Client: The target is an N-acetyltransferase domain-containing protein, and I have a minibinder against a mostly helical site on it.

Target sequence: MNMLNYQVVGKTDYASAVEFALYTRHLLFPEIYYGQVPKDLKKFGQYYVNDPLGCFITVKDKNRIIGTIAYRAYDHRFDLNLPLNTVEVIKLFILPEYRRNGIATMLCKMLFSHAEKNEITSLYLHTHPFLPAAEEFWRLQGFDVIKREWIETYDTIHMSKSL

Starting binder: MKEELRKQVEELLEEIKKEVNGLTVFFHLKELSDESFFALVFFIIQINAEILKEVDPEEGEIYKKYKEKLKELYKKYGKKVPEFDQ

Folding the sequences together gives this model.
């Protein structure tokens, strides 16, 4: 039985966390243009480590990251009337061979506990119907659908959770 | 030609892995198609060189050195260097 190591990312884990996020972004969205790196990954420390509204968690099997979850300050780019200090939950990914082992639930538990310790009371995320079981998973984590709309090329499900 | 570039880039990654604490996706990168491999390897090295400037400058300089080696290797084989924020 392999022991898994869950860790909130600090200064010493920047490179490995960003590497995994880029790799998994490619796996999820292979049509994304390679010439652009997301702003939050370019400024990883600013968004996830040095911001009180930021958090990035990794899970490792030995020395290998096999999953992540994060939140960052929500930029209110959608018209959803959420509290100003809402954080956006993102970067949930578990490598396929590690799925269905309770890892995503444990990552959520740690993330929500970290949010509560930092007096964060409002969480937001969005997901898409083409991601199997995603809406159901997030409902089990206490999120409710607050809006469903079409944005660009994707049907988008907006969800929120109060802590 | 692409096979030769792939092999040399993989050898360069082995060198980098010995000098840095990062590159934890190393084994997954080797499973990618050539085009994904060449693009993503360069992005990872480049972004690590940028983000570590203030946090771990010694490791950041290692990534910067290898970024320049990788650029020259891509140029030698006629591969366009993918850069972010163009």
């Amino acid at each position: 039985m392999n022991m898994l190591n869950y860790q909130v990312v600090g200064k010493t884990d920047y490179a490995s966390a960003v590497e995994f996020a880029l790799y998994t972004r490619h796996l999820l969205f292979p049509e994304i243009y390679y010439g652009q790196v997301p702003k939050d990954l370019k400024k990883f420390g600013q968004y996830y480590v040095n911001d009180p509204l930021g958090c990035f968690i990794t899970v490792k099997d030995k020395n290998r990251i096999i999953g992540t979850i994060a939140y960052r300050a929500y930029d209110h780019r959608f018209d959803l009337n959420l509290p100003l200090n809402t954080v956006e939950v993102i970067k949930l990914f578990i490598l396929p061979e590690y799925r269905r082992n309770g890892i995503a639930t444990m990552l959520c538990k740690m993330l929500f506990s970290h949010a509560e310790k930092n007096e964060i009371t409002s969480l937001y995320l969005h997901t898409h119907p083409f991601l199997p079981a995603a809406e159901e998973f997030w409902r089990l984590q206490g999120f409710d659908v607050i809006k469903r709309e079409w944005i660009e090329t994707y049907d988008t499900i907006h969800m929120s959770k109060s802590l | 030609m692409k096979e030769e570039l792939r092999k040399q880039v993989e050898e360069l990654l082995e060198e980098i892995k010995k000098e840095v604490n990062g590159l934890t996706v190393f084994f997954h990168l080797k499973e990618l198609s050539d085009e994904s491999f060449f693009a993503l390897v360069f992005f990872i090295i480049q972004i690590n060189a940028e983000i570590l400037k203030e946090v771990d400058p010694e490791e950041g300089e290692i990534y910067k050195k290898y970024k320049e080696k990788l650029k020259e290797l891509y140029k030698k084989y006629g591969k366009k260097v993918p850069e972010f924020d163009q």

What does the site offer?

Consultant: One target helix presents nonpolar surface at Val18, Leu22 and Tyr23, alongside polar groups at Glu19 and His26. A target loop adds Tyr34 and Val37. A model's assessment of the interface supplies each mutation's effect, so structures and outcomes alike are computed, not measured. Each trial modifies the incumbent, the best design so far, and is compared with it.

Client: Summarise the binding consequence of glutamine 86 to asparagine.

Consultant: Predicted binding is essentially unaltered. The binder's terminal Gln86 has no steady partner, and the shorter asparagine only grazes target Lys42. The starting design remains the incumbent.

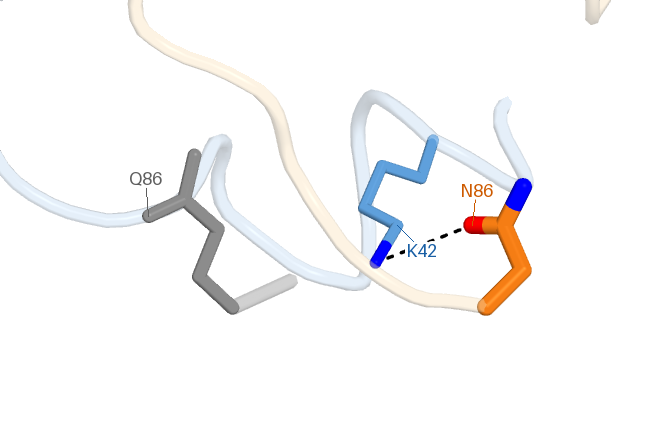
Glutamine 86 to asparagine near target Lys42, with the old binder laid onto the new pose, the old side chain gray, the new one orange and the target blue. Only one of the repeated predictions is pictured each time, with dashes for its possible hydrogen bonds; the text counts only contacts that most of the models share.

Client: Is the variant with phenylalanine 27 to aspartate, histidine 28 to lysine and alanine 39 to glycine worse than the incumbent?

Consultant: No, it is predicted to bind far better, and becomes the incumbent. Binder Asp27 forms a salt bridge with target Arg64, where phenylalanine merely rests. Binder Lys28 keeps histidine's contact with target Tyr23 and pairs with target Glu97, though it lies near the positive Arg64. Binder Gly39 has less contact with target Tyr34. Charge pairing plausibly helps, but no mutation can take individual credit.

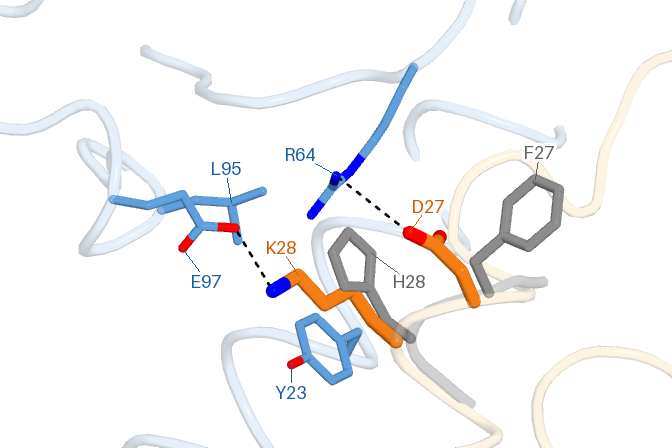
Histidine 28 to lysine and phenylalanine 27 to aspartate, with target Tyr23, Arg64, Leu95 and Glu97.

Client: In which direction does aspartate 85 to tryptophan push binding?

Consultant: Nowhere much in the prediction, so the incumbent stays. Binder Asp85 makes a backbone hydrogen bond to target Lys42. Tryptophan loses it and, despite its size, only brushes target Val37 and Lys42.

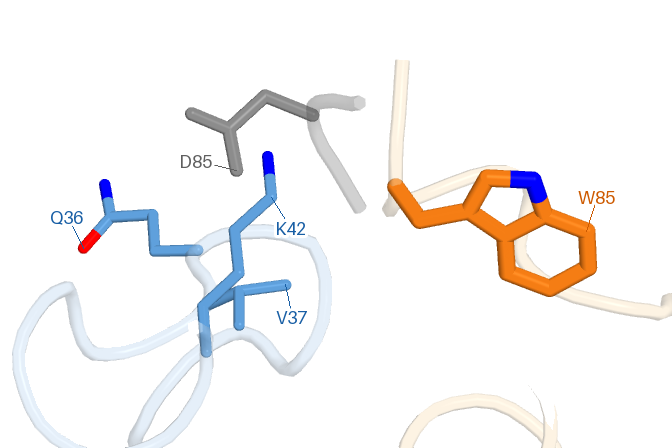
Aspartate 85 to tryptophan, with target Gln36, Val37 and Lys42.

Client: Would you expect lysine 28 to asparagine, isoleucine 47 to leucine and leucine 52 to isoleucine to destabilise the complex?

Consultant: Yes, it is predicted to be less stable, so none is kept. Binder Asn28 still meets target Tyr23, but the salt bridges to target Glu97 and Arg64 both disappear. Binder Leu47 and Ile52 gain contacts, including target Val18 and Ala15 respectively. The lost charge pairs may outweigh that packing.

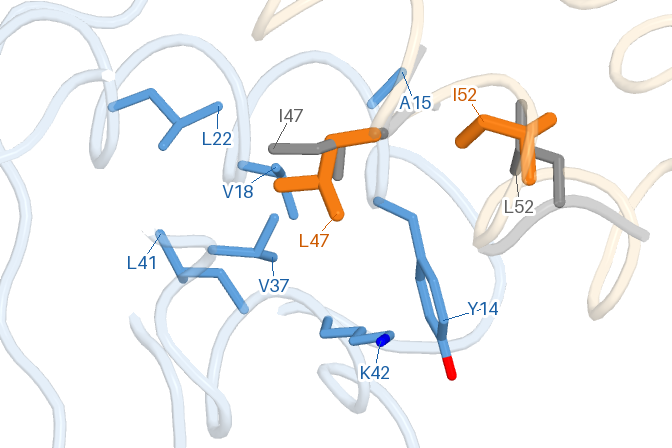
Isoleucine 47 to leucine and leucine 52 to isoleucine, with target Tyr14, Ala15, Val18, Leu22 and Leu41.

Client: Is binding better after phenylalanine 43 to valine, or not?

Consultant: Better, yes, as modelled, and this becomes the incumbent. Both side chains lie against target Tyr34. With valine, binder Ser36 gains packing against target His26, and binder Ile47 against target Lys42. The smaller residue may let its helix settle more snugly.

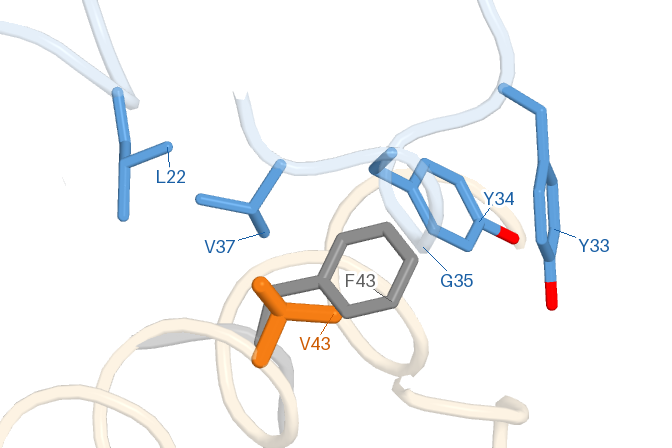
Phenylalanine 43 to valine, with target Leu22, Tyr33, Tyr34 and Val37.

Client: Sum up what leucine 32 to phenylalanine does to binding.

Consultant: Computed binding is about the same, so leucine stays. The ring keeps the contact with target His26 and adds target Tyr23. Binder Leu29 also gains that tyrosine while binder Leu40 loses it, suggesting that packing is mostly redistributed.

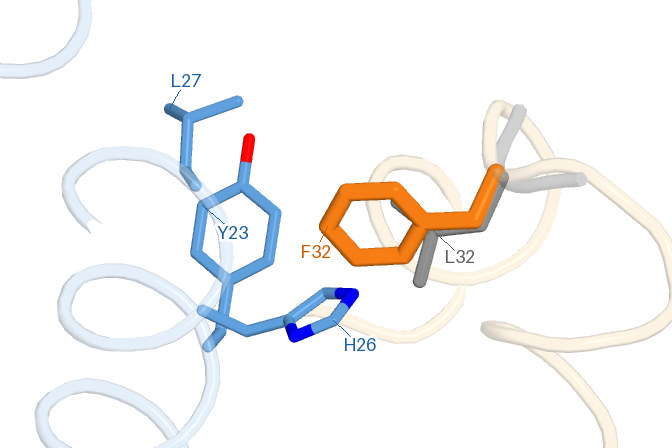
Leucine 32 to phenylalanine, with target Tyr23, His26 and Leu27.

Client: Does the leucine 29 to histidine variant bind worse than the incumbent?

Consultant: Yes, it is predicted to be worse, and is dropped. Binder Leu29 only skims target Tyr23, and histidine has no steady target contact. So small a difference does not really explain the result.

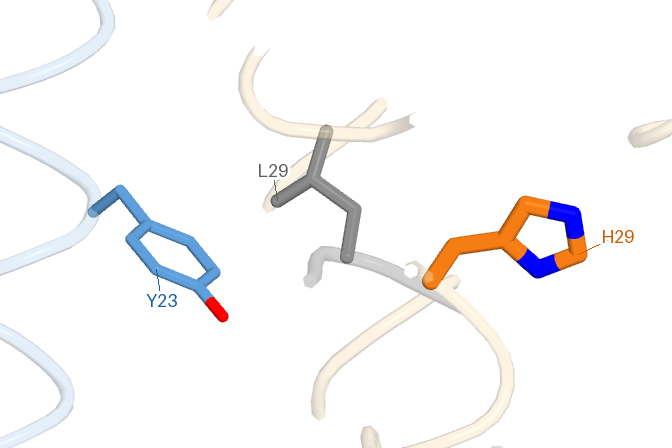
Leucine 29 to histidine, beside target Tyr23.

Client: Which way does leucine 40 to aspartate push binding?

Consultant: Steeply downward in the prediction, so leucine stays. Binder Leu40 nestles against target Leu22, Tyr23 and His26. Aspartate exchanges that packing for a hydrogen bond to His26, probably poor compensation for placing a charge against a largely nonpolar patch.

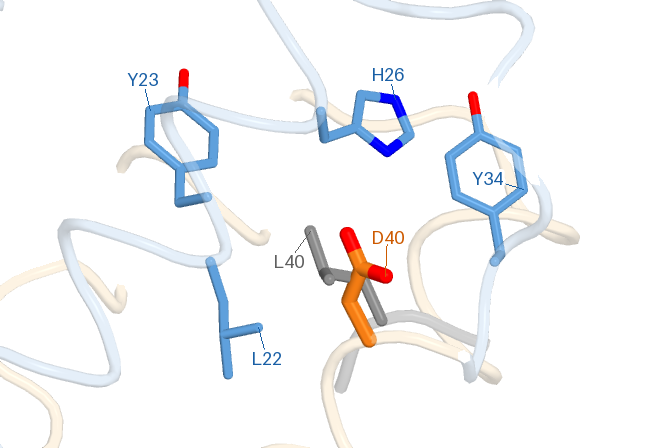
Leucine 40 to aspartate, with target Leu22, Tyr23, His26 and Tyr34.

Client: Would serine 36 to threonine, isoleucine 51 to proline and tyrosine 63 to glutamate destabilise the complex?

Consultant: Yes, severe destabilisation is predicted, and the incumbent stands. In the incumbent, Ser36 hydrogen-bonds to target His26, Ile51 covers target Tyr14 and Val18, and Tyr63 meets target Ala15. The variant cannot be placed reliably, so its contacts are unknown. Proline may disrupt the binder helix, but its effect is not isolated.

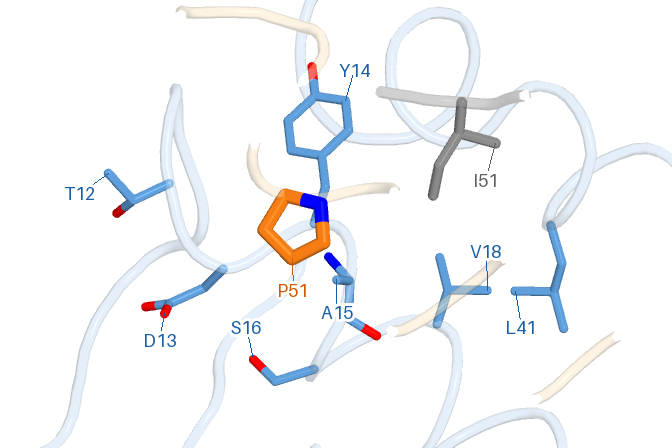
Isoleucine 51 to proline, laid onto the earlier design's pose, with target Tyr14, Ala15, Val18 and Leu41.

Client: Is binding better after glycine 22 to lysine, threonine 24 to alanine and glutamate 35 to methionine?

Consultant: No, it is computed to be worse, and none carries forward. Binder Lys22 retains only a faint contact with target Glu19, and binder Met35 loses a faint one with target Tyr34. Binder Ala24 keeps threonine's contacts, but neighbouring Leu23 loses its backbone hydrogen bond to target Glu19. An altered loop shape could be responsible.

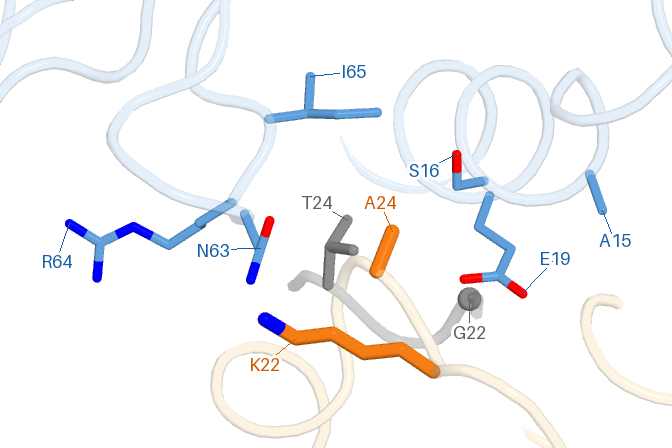
Threonine 24 to alanine and glycine 22 to lysine, with target Ala15, Ser16, Glu19 and Ile65.

Client: Summarise the effect of leucine 40 to tryptophan.

Consultant: Greatly reduced predicted binding, so leucine remains. Tryptophan reaches target Tyr34 and hydrogen-bonds to target His26, but leaves target Tyr23. Meanwhile, binder Ser36 loses its hold on that histidine, and binder Ile44 loses target Leu22. The bulky ring seems to displace its neighbours.

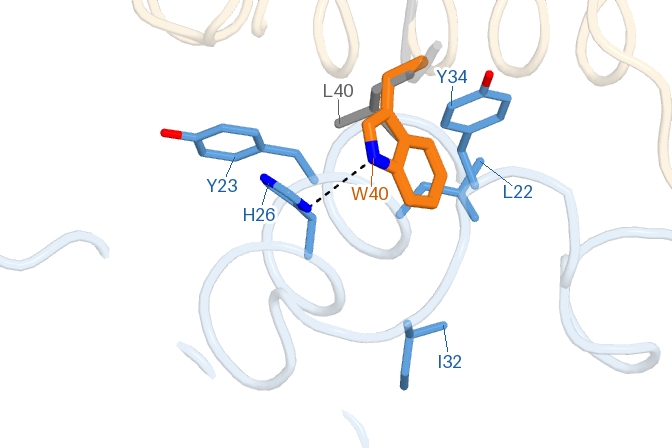
Leucine 40 to tryptophan, with target Leu22, Tyr23, His26 and Tyr34.

Client: Is the isoleucine 47 to phenylalanine variant worse than the incumbent?

Consultant: Yes, far worse by prediction, and it is set aside. Binder Ile47 sits against target Leu22, Val37 and Lys42. Phenylalanine adds target Val18 and Leu41 but gives up Leu22. The ring may fit poorly, although the contacts alone do not explain so large a drop.

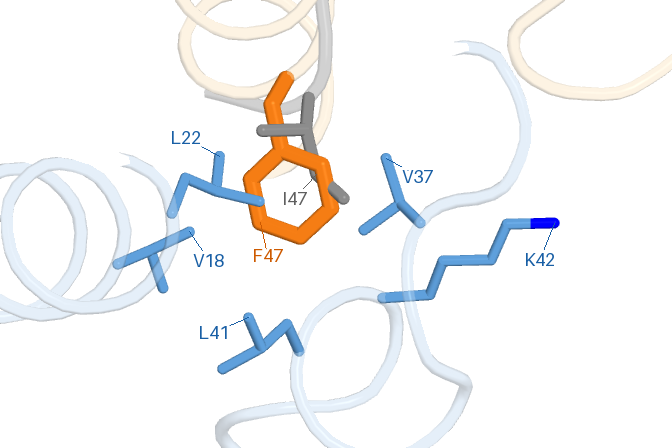
Isoleucine 47 to phenylalanine, with target Val18, Leu22, Val37, Leu41 and Lys42.

Client: In which direction does threonine 24 to aspartate move binding?

Consultant: Downward, as modelled, so threonine stays. Aspartate keeps the backbone hydrogen bond to target Glu19 and replaces packing against target Ser16 with a hydrogen bond. However, it brings a negative charge close to Glu19, and repulsion probably outweighs the gain.

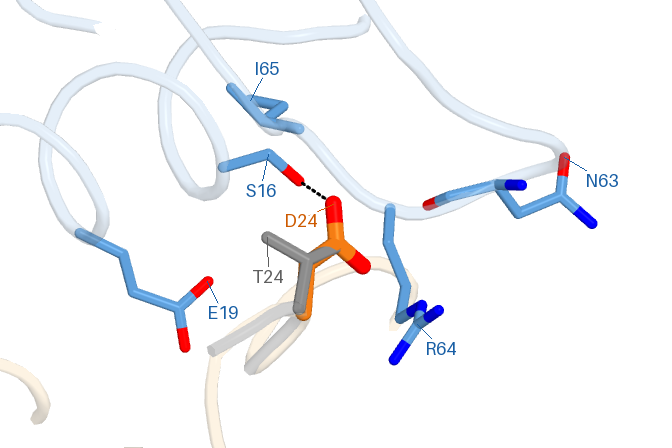
Threonine 24 to aspartate, with target Ser16, Glu19, Asn63 and Ile65.

Client: Do you expect leucine 32 to glutamine, isoleucine 44 to tyrosine and glutamate 83 to asparagine to destabilise the complex?

Consultant: Yes, it is predicted to be far less stable, and none is retained. The incumbent's Leu32 touches target His26, its Ile44 lies over target Glu19 and Leu22, and its Glu83 makes a backbone hydrogen bond to target Tyr33. Tyrosine might crowd the interface, but the variant has no dependable bound arrangement from which to judge.

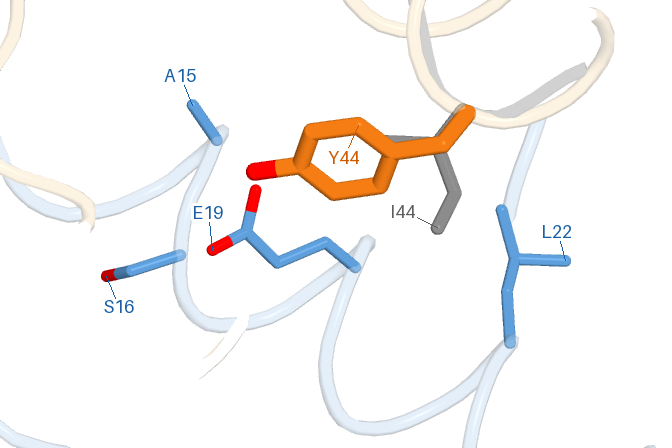
Isoleucine 44 to tyrosine, laid onto the earlier design's pose, with target Ala15, Ser16, Glu19 and Leu22.

Client: Is binding better after glutamine 86 to asparagine on the present incumbent, or not?

Consultant: Not better; predicted binding is about unchanged, and glutamine stays. Here binder Gln86 has a backbone hydrogen bond to target Lys42, which asparagine hardly reaches. That bond appears to matter little.

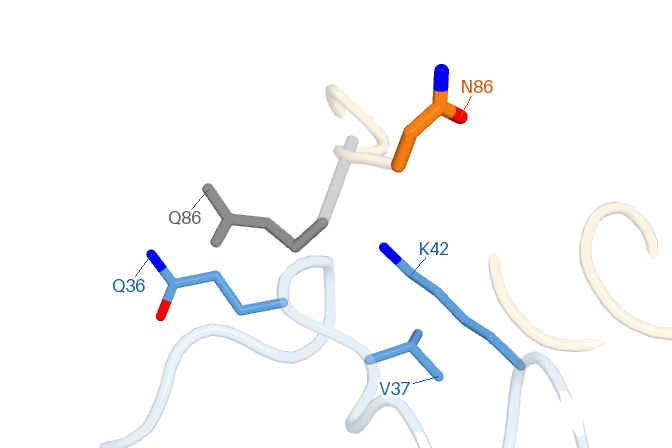
Glutamine 86 to asparagine, with target Gln36, Val37 and Lys42.

Client: Summarise the consequence of serine 36 to asparagine, isoleucine 44 to histidine and asparagine 48 to lysine.

Consultant: Reduced binding is predicted, so the incumbent holds. Target Glu19 gains a hydrogen bond from binder His44 and a salt bridge from binder Lys48, but loses its backbone bonds with binder Leu23 and Thr24. Binder Asn36 also lacks serine's hydrogen bond to target His26. The new partners may compete with the binder loop for the glutamate.

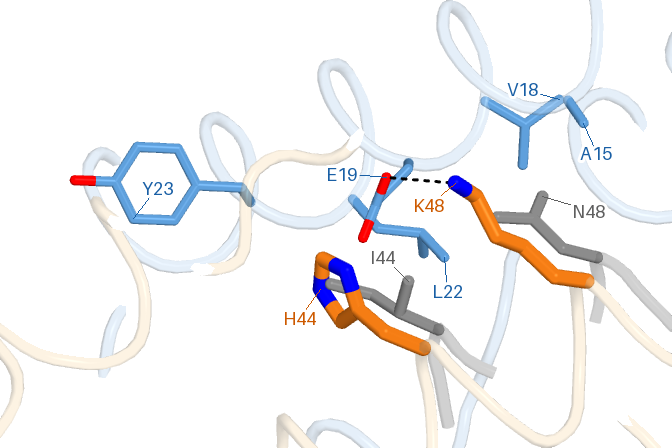
Isoleucine 44 to histidine and asparagine 48 to lysine, with target Ala15, Glu19, Leu22 and Tyr23.

Client: Is the leucine 23 to glycine variant worse at binding than the incumbent?

Consultant: No, it is predicted to be better, and takes over. The backbone hydrogen bond to target Glu19 survives without the side chain. Binder Thr24 gains a hydrogen bond to target Ser16 and contact with target Ile65, and binder Leu29 settles against target Tyr23, though binder Leu40 loses target Leu22. Glycine's flexibility may help the loop seat itself.

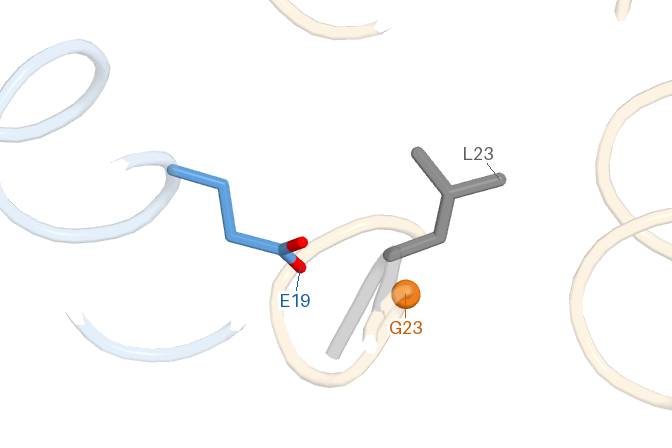
Leucine 23 to glycine, beside target Glu19.

Client: Which way do threonine 24 to leucine, lysine 28 to phenylalanine and asparagine 48 to leucine push binding?

Consultant: Far downward in the prediction, so none is adopted. All three new side chains touch the target, but binder Leu24 loses the hydrogen bond to target Ser16, and binder Phe28 loses the salt bridge to target Glu97. Nonpolar contact apparently cannot replace those pairings.

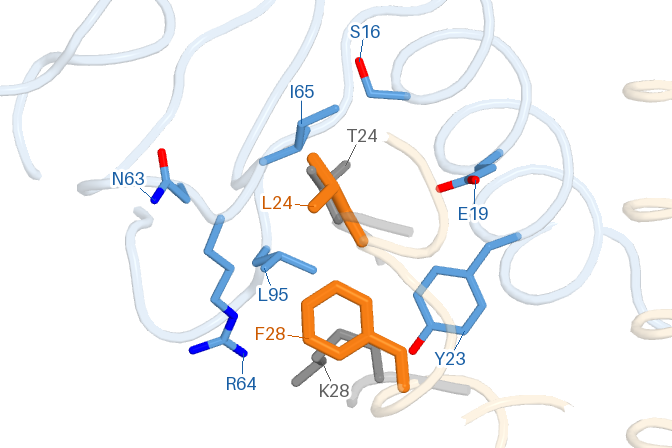
Threonine 24 to leucine and lysine 28 to phenylalanine, with target Ser16, Glu19, Tyr23, Arg64, Ile65 and Leu95.

Client: Which design ranks best overall?

Consultant: It combines leucine 23 to glycine, phenylalanine 27 to aspartate, histidine 28 to lysine, alanine 39 to glycine and phenylalanine 43 to valine. It is predicted to bind far better than the start, with a confidently modelled interface.

Final binder: MKEELRKQVEELLEEIKKEVNGGTVFDKLKELSDESFFGLVFVIIQINAEILKEVDPEEGEIYKKYKEKLKELYKKYGKKVPEFDQ

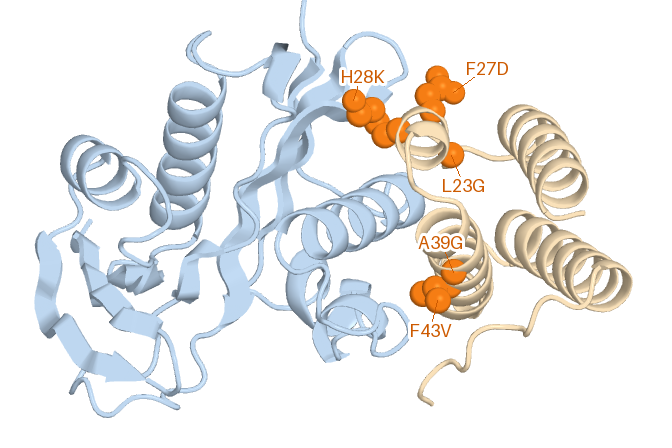
The whole final complex, with the target pale blue, the binder pale orange and side chains that differ from the start as orange spheres.

Client: What does this target want from a binder?

Consultant: The predictions favor a binder loop with flexible Gly23 and neutral, polar Thr24, offering backbone hydrogen bonds to target Glu19. They also favor binder Lys28 opposite target Glu97, together with Asp27 and Gly39, although Asp27's salt bridge is not among the final contacts.

Along the binder's main contact helix, they favor small, polar Ser36 at target His26, then modest aliphatic side chains: Leu40 at that histidine, Val43 at target Tyr34, Ile44 at target Leu22, Ile47 at target Val37, and Ile51 at target Tyr14 and Val18. Single mutations support the choices at 40, 43 and 47, while the others rest on combined changes.

They disfavor large rings at binder positions 40, 43 and 47, aspartate at 24 or 40, histidine at 29, and probably proline within that helix. The mutations at binder positions 85 and 86 make little predicted difference.